# Swapping CDR3 side chains in a nanobody against phosphoenolpyruvate-protein phosphotransferase

The surface this nanobody covers is the exposed edge of a β-strand near the target's N-terminus, together with a neighbouring helix and parts of the C-terminal tail. The target is phosphoenolpyruvate-protein phosphotransferase from Enterobacterales, and the sequence used may be a single domain of it. All structures and binding effects described here come from computation, not measurement.

Target sequence: MPLIVEFTCELPNGVHARPASHVETLCNTFTSQIEWHNLRTDRKGSAKSALALIGTDTLAGDHCQLVISGADEQVACQRLSQWLRDEFPLCDAPLAEIKKQRTGAASGVVDPAESADLPRP

Starting nanobody: QLQLVESGGGLVQAGGSMRLSCAASGFTLNDYTGWHRQAPGKQRELVAKIDGGGTSYDDSVKGRFTISRDNTKNTVYLQMNSLKVEDTAVYYCAAALYQGDIAIYYWGQGTQVTVSS

A model of the two together, with the target as the first chain:
Amino acid sequence: MPLIVEFTCELPNGVHARPASHVETLCNTFTSQIEWHNLRTDRKGSAKSALALIGTDTLAGDHCQLVISGADEQVACQRLSQWLRDEFPLCDAPLAEIKKQRTGAASGVVDPAESADLPRP
Amino acid sequence: QLQLVESGGGLVQAGGSMRLSCAASGFTLNDYTGWHRQAPGKQRELVAKIDGGGTSYDDSVKGRFTISRDNTKNTVYLQMNSLKVEDTAVYYCAAALYQGDIAIYYWGQGTQVTVSS
Repeated sequence: MPLIVEFTCELPNGVHARPASHVETLCNTFTSQIEWHNLRTDRKGSAKSALALIGTDTLAGDHCQLVISGADEQVACQRLSQWLRDEFPLCDAPLAEIKKQRTGAASGVVDPAESADLPRP
Repeated sequence: QLQLVESGGGLVQAGGSMRLSCAASGFTLNDYTGWHRQAPGKQRELVAKIDGGGTSYDDSVKGRFTISRDNTKNTVYLQMNSLKVEDTAVYYCAAALYQGDIAIYYWGQGTQVTVSS
């Protein structure tokens, strides 16, 4: 069973080339397969490819999943979860906004009871 | 290492009872937990869950199955009564771990439940 990390895209401009490149770079440090799934568009792509990530049409506020499977899946899940919380929201922002946005406050994550009745395989 | 471990499965006669357990290690069960099952040739289906809204059950098991959680043992249970042959499946425990606005879903390895007529 793959590990699933569910999150909301909080980037004001969505996942364009710059955020996609950051995701690609980090995900390529793991041997696991990592799939980005945009739950609004139902598009999927390898998180190891910036072009595939852009092709998911991920916009601000979209609910997304990383589906992680492989020998290092636990390490990848831990690092990506932390990165998504702490660094991803700031990866496309000017320095002044980075300080302002680094709080880790709760966001509009889908209620796990409703969305996690059956985590997608 | 974070994991869920199911136990308590096995062979039981129709009309019998069985209790499944799922112990979490490496994190605390304090929000979503649930039981799913997959019969041969069928899709995995939600059986019962606990979340912020309370408990809920699939219609096929209401009144027969009870989900509960013991926070002192970090364990979720599925009490199965009045078992039927169609309850035969692999039962999987699932749980969510929250880190701020990030949800991580973990699954156990599964435990076989076989109901003989």

Residues are numbered sequentially along each chain, not by an antibody scheme. Every swap lies in CDR3, the nanobody's third binding loop. Each variant is built on and compared with the current lead, which is at first the starting nanobody.

## 1. p.Ile102Thr + p.Ile104Val

What happens when two of the binder's isoleucines become smaller?

Prediction: The variant is a far poorer predicted binder. In the current lead, Ile102 rests against the target's Phe7, Leu84 and Arg85, and Ile104 against the target's Val5, Cys77 and Ser81, so both span strand and helix. The variant cannot be placed reliably on the target. Lost hydrophobic bulk is a plausible cause, though neither swap can be blamed alone.

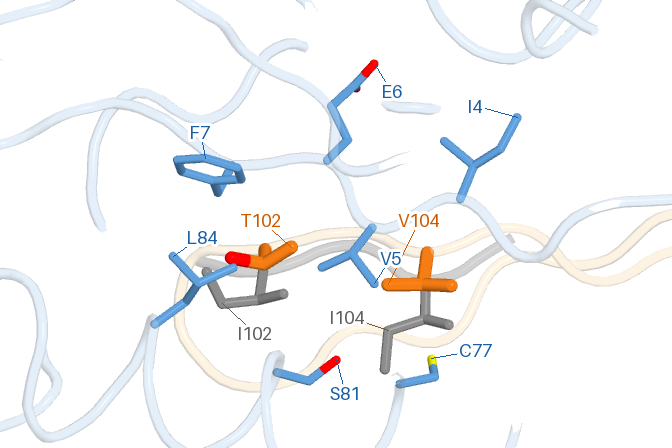
The p.Ile102Thr + p.Ile104Val variant is laid onto the earlier pose, with old side chains gray, new ones orange and target residues, including Val5, Phe7, Cys77 and Leu84, blue. Dashes in these pictures mark polar contacts in a single prediction; the description keeps to bonds found in a majority of the models.

## 2. p.Ala103Met

How does a long, flexible methionine compare with alanine?

Prediction: It makes a far poorer predicted binder. The binder's Ala103 forms a backbone-to-backbone hydrogen bond with the target's Glu6, as paired strands do. With methionine, no dependable binding arrangement emerges. The long side chain may be hard to fit beside that pairing.

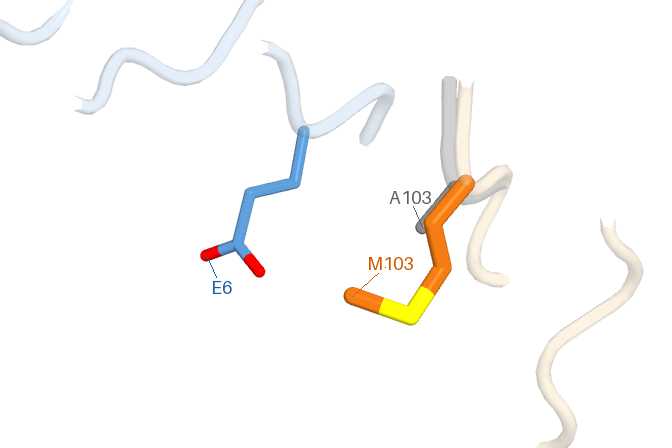
The p.Ala103Met swap is shown beside the target's Glu6.

## 3. p.Asp101Lys + p.Ala103Val

What follows from reversing a charge and adding a branched side chain?

Prediction: This is a better predicted binder, and it becomes the current lead. The binder's Asp101 hydrogen-bonds to the target's Ser107 but sits near the target's Glu10, another negative charge. Lys101 gives up that bond and forms a salt bridge with the glutamate, while Val103 keeps the backbone bond to the target's Glu6. Turning repulsion into attraction probably helps, although valine may contribute too.

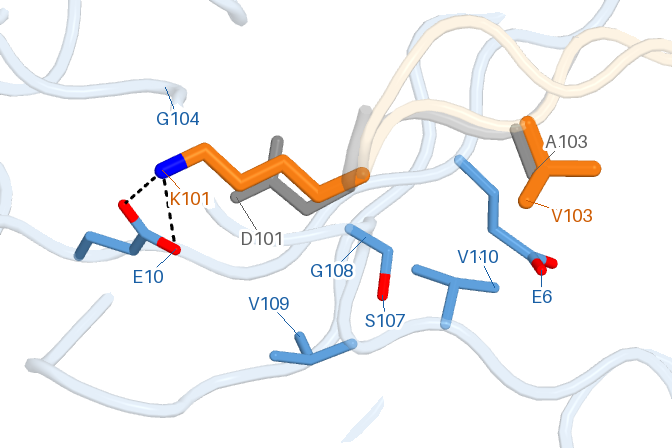
The swaps p.Asp101Lys + p.Ala103Val appear with the target's Glu6, Glu10 and Ser107.

## 4. p.Gln99Tyr + p.Lys101Tyr

How does the nanobody fare with tyrosines in place of two flexible polar residues?

Prediction: The result is a poorer predicted binder. At binder position 99, a hydrogen bond to the target's Arg85 gives way to packing against its Ser81, Gln82 and Arg85. Tyr101 hydrogen-bonds to the target's backbone at Leu84 and Arg85 and touches its Val109, but the Glu10 salt bridge is gone. The new contacts apparently do not repay what is lost.

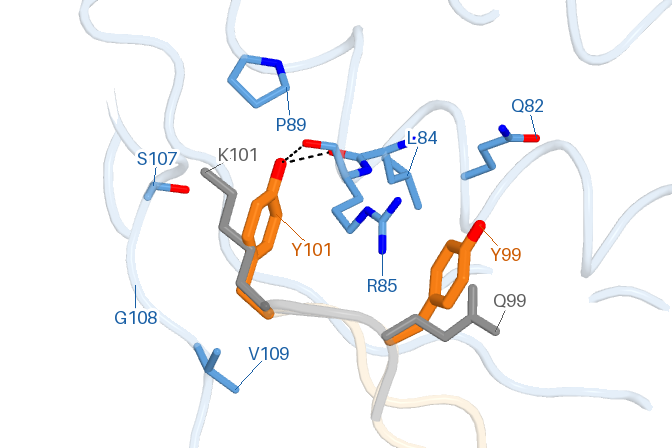
The swaps p.Gln99Tyr + p.Lys101Tyr are drawn with the target's Gln82, Leu84, Arg85 and Val109.

## 5. p.Lys101Ala + p.Ile104Leu

What if lysine is cut back to alanine while an isoleucine becomes its isomer?

Prediction: The pair yields a poorer predicted binder. The binder's Ala101 only grazes the target and cannot form a salt bridge. Leu104 keeps isoleucine's contacts with the target's Cys77 and Ser81 and adds its Val5. The missing charge pair seems the likelier cause, but leucine is not tested alone.

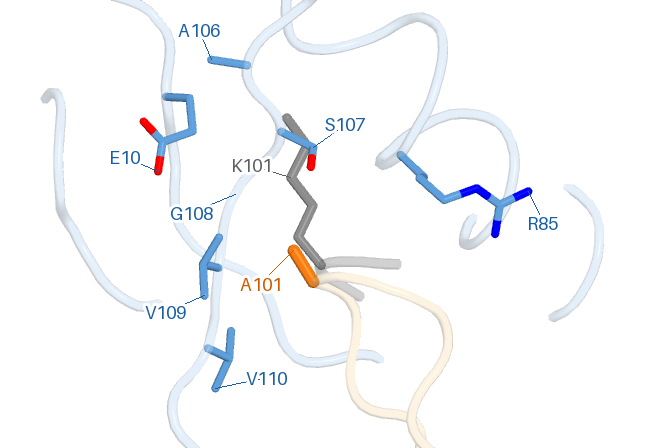
The p.Lys101Ala swap is shown with the target's Glu10, Ser107, Val109 and Val110.

## 6. p.Val103Ile

What difference does one more carbon make at binder position 103?

Prediction: The variant is a comparable predicted binder, and the current lead keeps valine. Both residues make the same backbone bond with the target's Glu6. Both also branch at the β-carbon, a shape that favors extended strands, which may explain their similar outcomes.

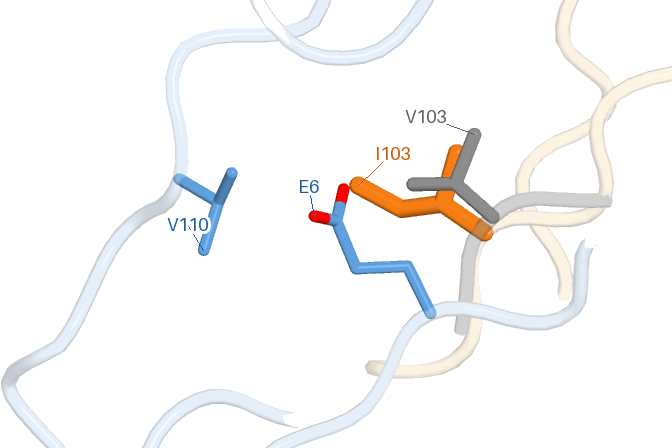
The p.Val103Ile swap appears with the target's Glu6 and Val110.

## 7. p.Gly100Arg + p.Tyr105Trp

What comes of putting arginine in place of glycine and enlarging an aromatic residue?

Prediction: A better predicted binder results, and both swaps pass into the current lead. The binder's Gly100 has no consistent contact, whereas Arg100 forms a salt bridge with the target's Asp86 and lies against its Val110 and Arg85, despite the latter's like charge. Trp105 preserves tyrosine's hydrogen bonds and packing with the target's Ile4 and Glu6, and in the target's tail it touches Arg120 and Pro121 instead of Leu118. The new charge pair, the broader ring or both could account for the gain.

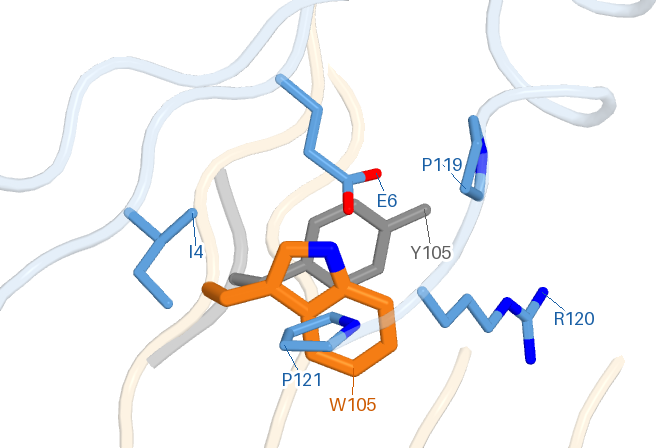
The p.Tyr105Trp swap is shown with the target's Ile4, Glu6, Arg120 and Pro121, the old binder laid onto the new pose.

## 8. p.Ile102Leu

Does it matter where the side chain at binder position 102 branches?

Prediction: Leucine gives about as good a predicted binder, and isoleucine stays. Ile102 now sits against the target's Val5, Ser81 and Arg85. Leu102 touches these and also the target's Phe7 and Leu84. The site seems to accept either aliphatic shape, and touching more residues brings no evident advantage.

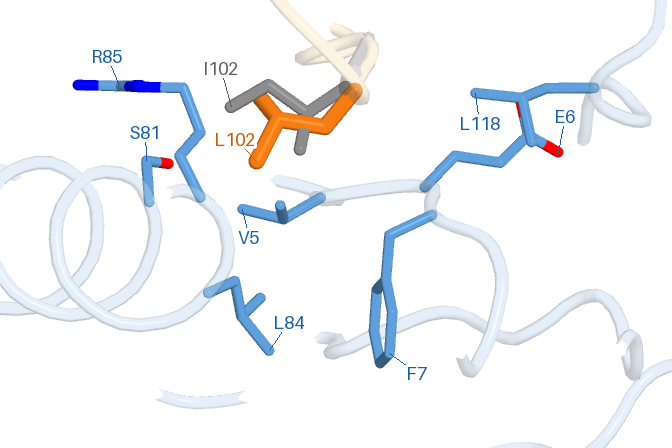
The p.Ile102Leu swap is drawn among the target's Val5, Phe7, Ser81, Leu84 and Arg85.

## 9. p.Ile102Tyr

How does an aromatic ring do at the same position?

Prediction: This variant is a far poorer predicted binder. Tyr102 meets the same target residues as isoleucine, but the binder's Gln99 loses its hydrogen bond to the target's Arg85. The contacts explain little of so large a drop. A rigid ring with a polar tip may fit badly between strand and helix.

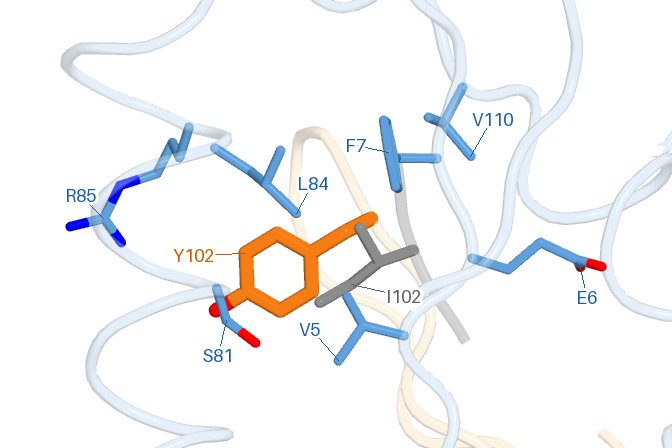
The p.Ile102Tyr swap appears with the target's Val5, Ser81 and Arg85.

## 10. p.Lys101Tyr

What does tyrosine do at binder position 101 when it is the only swap?

Prediction: It produces a poorer predicted binder. Tyr101 leans on the target's Arg85 and Gly108, but the salt bridge to its Glu10 disappears. The binder's Arg100 also stops packing against the target's Arg85. A neutral ring appears to be an inadequate substitute for the positive charge.

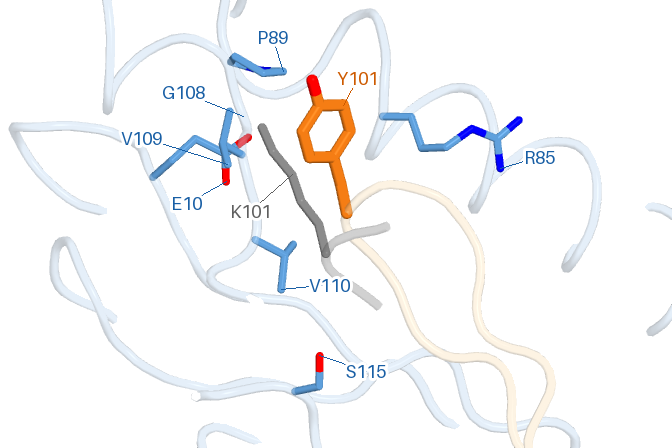
The p.Lys101Tyr swap is shown with the target's Glu10, Arg85 and Gly108.

## 11. p.Val103Asn

What happens when valine gives way to a polar residue of similar size?

Prediction: The nanobody becomes a far poorer predicted binder. Asn103 keeps the backbone bond and adds another hydrogen bond to the target's Glu6, but loses valine's contact with the target's Ser115. Next door, the binder's Ile102 loses contact with the target's Val5 and Ser81. Asparagine favors strands less than valine does, so it may unsettle this segment despite the extra bond.

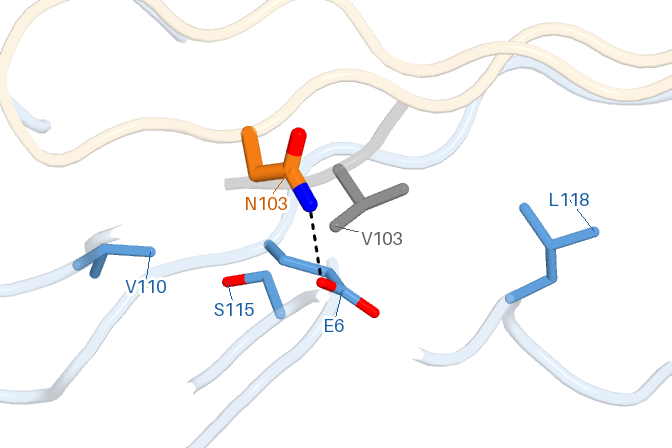
The p.Val103Asn swap is drawn with the target's Glu6, Val110, Ser115 and Leu118.

## 12. p.Ile104Arg + p.Trp105Ala

What is the effect of adding a charge and removing the ring beside it?

Prediction: Together they make a far poorer predicted binder. In the current lead, Ile104 touches the target's Cys77, and Trp105 spans the target's strand and tail. The variant's placement is too uncertain to read contacts from. A charge in a largely nonpolar site or the loss of the ring's broad surface could each be responsible.

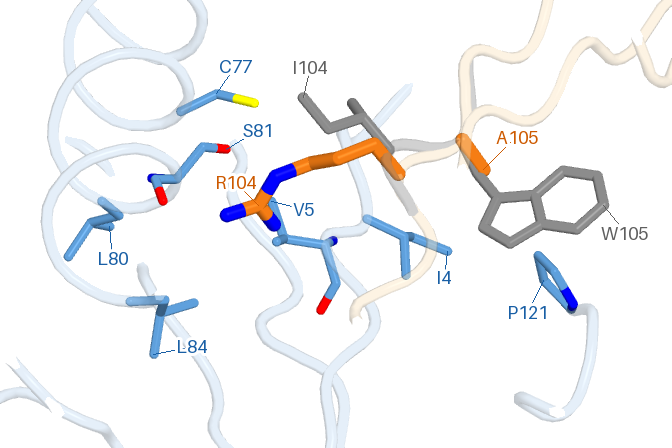
The p.Ile104Arg + p.Trp105Ala variant is laid onto the earlier pose, with the target's Ile4, Val5, Cys77 and Pro121.

## 13. p.Gln99Asp

How does an acid compare with an amide at binder position 99?

Prediction: Aspartate gives a poorer predicted binder. Glutamine's hydrogen bond to the target's Arg85 becomes a salt bridge, while the binder's Ile102 loses contact with the target's Val5. The shorter, charged side chain may cost more in loop fit or lost hydration than the bridge returns.

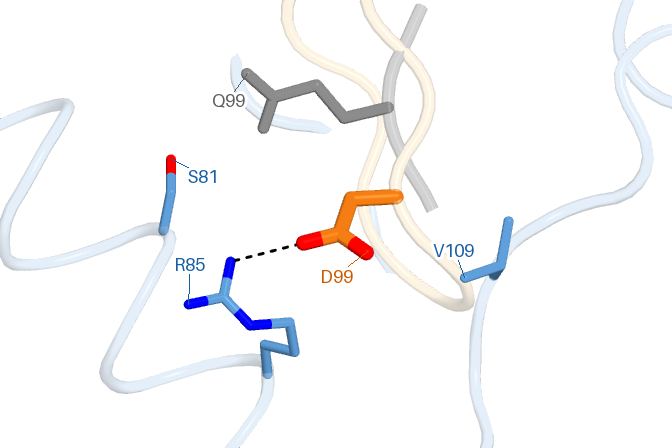
The p.Gln99Asp swap appears with the target's Ser81, Arg85 and Val109.

## 14. p.Lys101Asp

What if binder position 101 returns to its starting residue?

Prediction: The reversion is a poorer predicted binder. Asp101 replaces the salt bridge with a like charge near the target's Glu10. The nanobody shifts, and its Ile102 trades the target's Val5 and Ser81 for Phe7. Because this swap stands alone, it supports the inference that lysine contributes to the gain in variant 3.

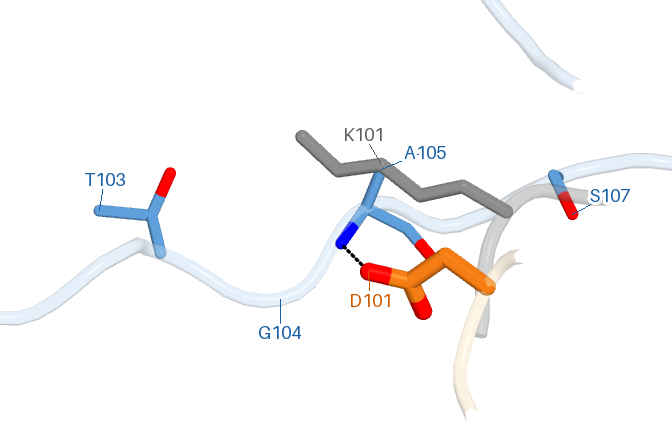
The p.Lys101Asp swap is shown with the target's Thr103, Gly104, Ala105 and Ser107, the old binder laid onto the new pose.

## 15. p.Lys101Asn

How does a neutral amide fare in place of this lysine?

Prediction: The outcome is a poorer predicted binder. Asn101 still reaches the target's Glu10, but through a hydrogen bond instead of a salt bridge. A new bond from the binder's Arg100 to the backbone of the target's Arg85 does not make up the difference. Lysine's charge, and perhaps its length, seems to matter.

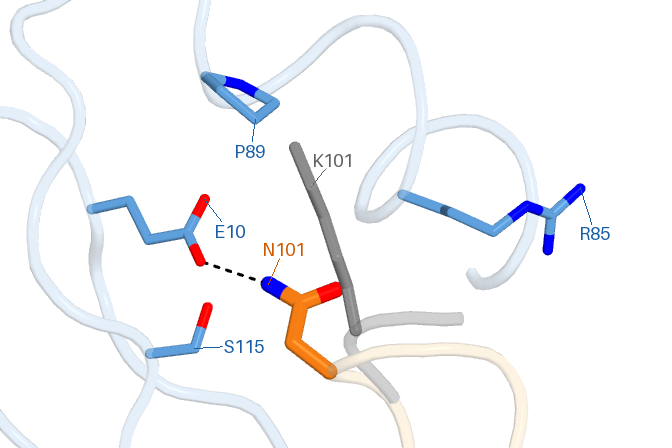
The p.Lys101Asn swap is drawn with the target's Glu10, Arg85, Pro89 and Ser115.

## 16. p.Gln99Tyr + p.Trp105Phe

What results from introducing one aromatic side chain and shrinking another?

Prediction: The combination is a far poorer predicted binder. Gln99 in the current lead hydrogen-bonds to the target's Arg85, and Trp105 to the target's Glu6. Phenylalanine has a smaller surface and no side-chain donor, and Tyr99 also features in the poorer variant 4. Both swaps may hurt, but there is no trustworthy model of this complex to show how.

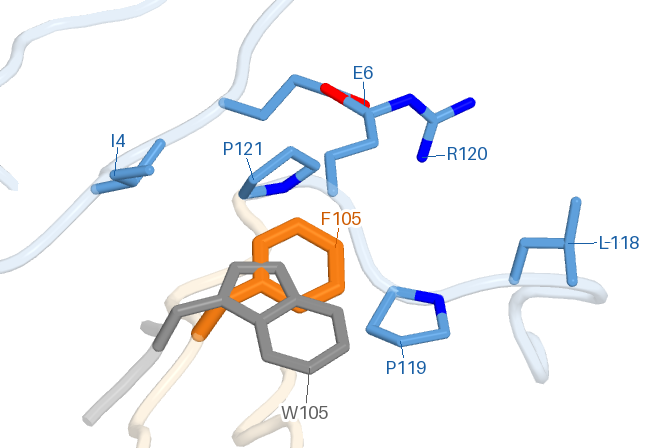
The p.Trp105Phe swap appears with the target's Ile4, Glu6, Arg120 and Pro121.

## 17. p.Lys101Gln + p.Val103Ala

How does glutamine at binder position 101 combine with the original alanine at 103?

Prediction: A far poorer predicted binder emerges. Gln101 hydrogen-bonds to the target's Glu10 in place of the salt bridge. Ala103 keeps the backbone bond to the target's Glu6 but no longer touches its Ser115. The drop exceeds that for the similar amide in variant 15, hinting that valine matters too, though the swaps are not separated.

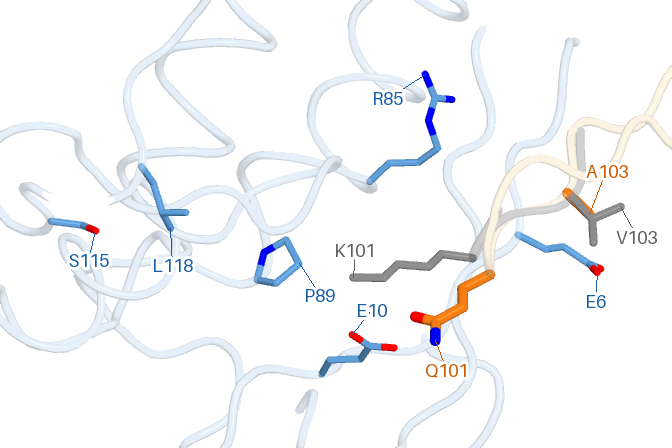
The swaps p.Lys101Gln + p.Val103Ala are shown with the target's Glu6, Glu10, Arg85 and Ser115.

## 18. p.Arg100Ala + p.Trp105His

What happens with smaller residues at binder positions 100 and 105?

Prediction: The variant is a poorer predicted binder. Ala100 touches the target's Arg85 but cannot bridge to its Asp86. His105 retains the hydrogen bonds to the target's Ile4 and Glu6, yet packs only against the isoleucine. The nanobody also shifts, and its Gln99 loses the bond to the target's Arg85. Either the missing salt bridge or the reduced ring surface could underlie the decline.

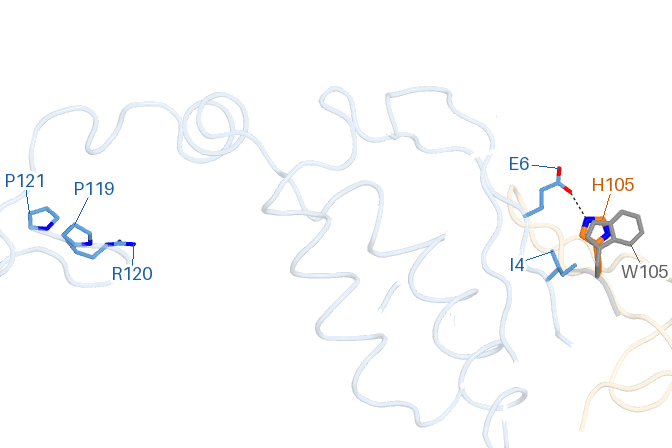
The p.Trp105His swap is drawn with the target's Ile4, Glu6, Arg120 and Pro121, the old binder laid onto the new pose.

## 19. p.Tyr106Val

How does a compact valine compare with tyrosine at binder position 106?

Prediction: Valine makes a far better predicted binder, which becomes the current lead. Both side chains rest on the target's Leu3, so the contacts do not explain the gain. One possibility is that a β-branched residue steadies the strand that pairs with the target.

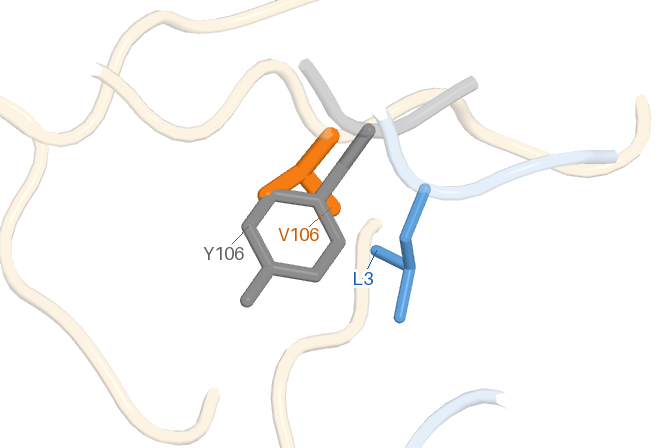
The p.Tyr106Val swap is shown beside the target's Leu3.

## The resulting design

Variant 19 is the best overall, carrying p.Gly100Arg + p.Asp101Lys + p.Ala103Val + p.Tyr105Trp + p.Tyr106Val. It is a far better predicted binder than the starting nanobody, and its interface is modelled with confidence.

Final nanobody: QLQLVESGGGLVQAGGSMRLSCAASGFTLNDYTGWHRQAPGKQRELVAKIDGGGTSYDDSVKGRFTISRDNTKNTVYLQMNSLKVEDTAVYYCAAALYQRKIVIWVWGQGTQVTVSS

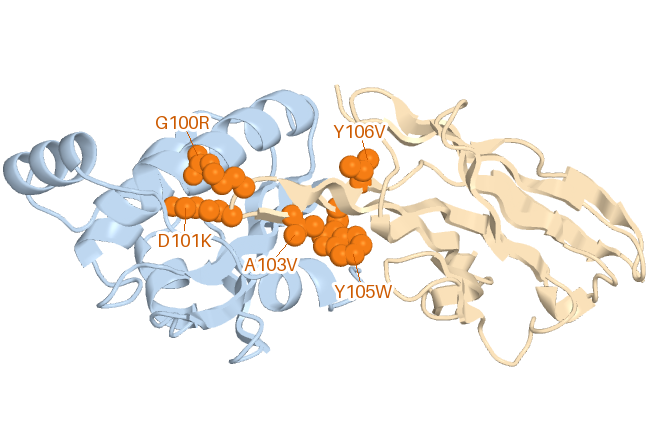
The whole final complex is shown with the target pale blue, the binder pale orange and the side chains that differ from the start as orange spheres.

## What this target wants from a binder

The predictions favor a CDR3 that runs along the target's strand, with binder positions 103 and 105 bonded backbone to backbone with the target's Glu6 and Ile4. In this stretch of the binder they favor isoleucine or leucine at 102, valine or isoleucine at 103, and valine over tyrosine at 106. The best design also has Ile104 against the target's Cys77 and a broad, hydrogen-bonding Trp105, although these two positions are only ever changed alongside others.

Just before that stretch, the predictions favor lysine at binder position 101, facing the target's Glu10, and glutamine at 99, facing its Arg85. Arg100, which pairs with the target's Asp86, is favored jointly with Trp105. The unchanged framework adds contacts with the target's Met1, Gln74 and Pro121.

On the binder, the predictions argue against tyrosine at 102, methionine or asparagine at 103, aspartate at 99, and the acidic or neutral replacements tried at 101. Paired swaps also counsel against shrinking both isoleucines, or charging position 104 while removing the ring at 105. An added hydrogen bond or salt bridge does not ensure a better predicted binder when nearby packing is lost.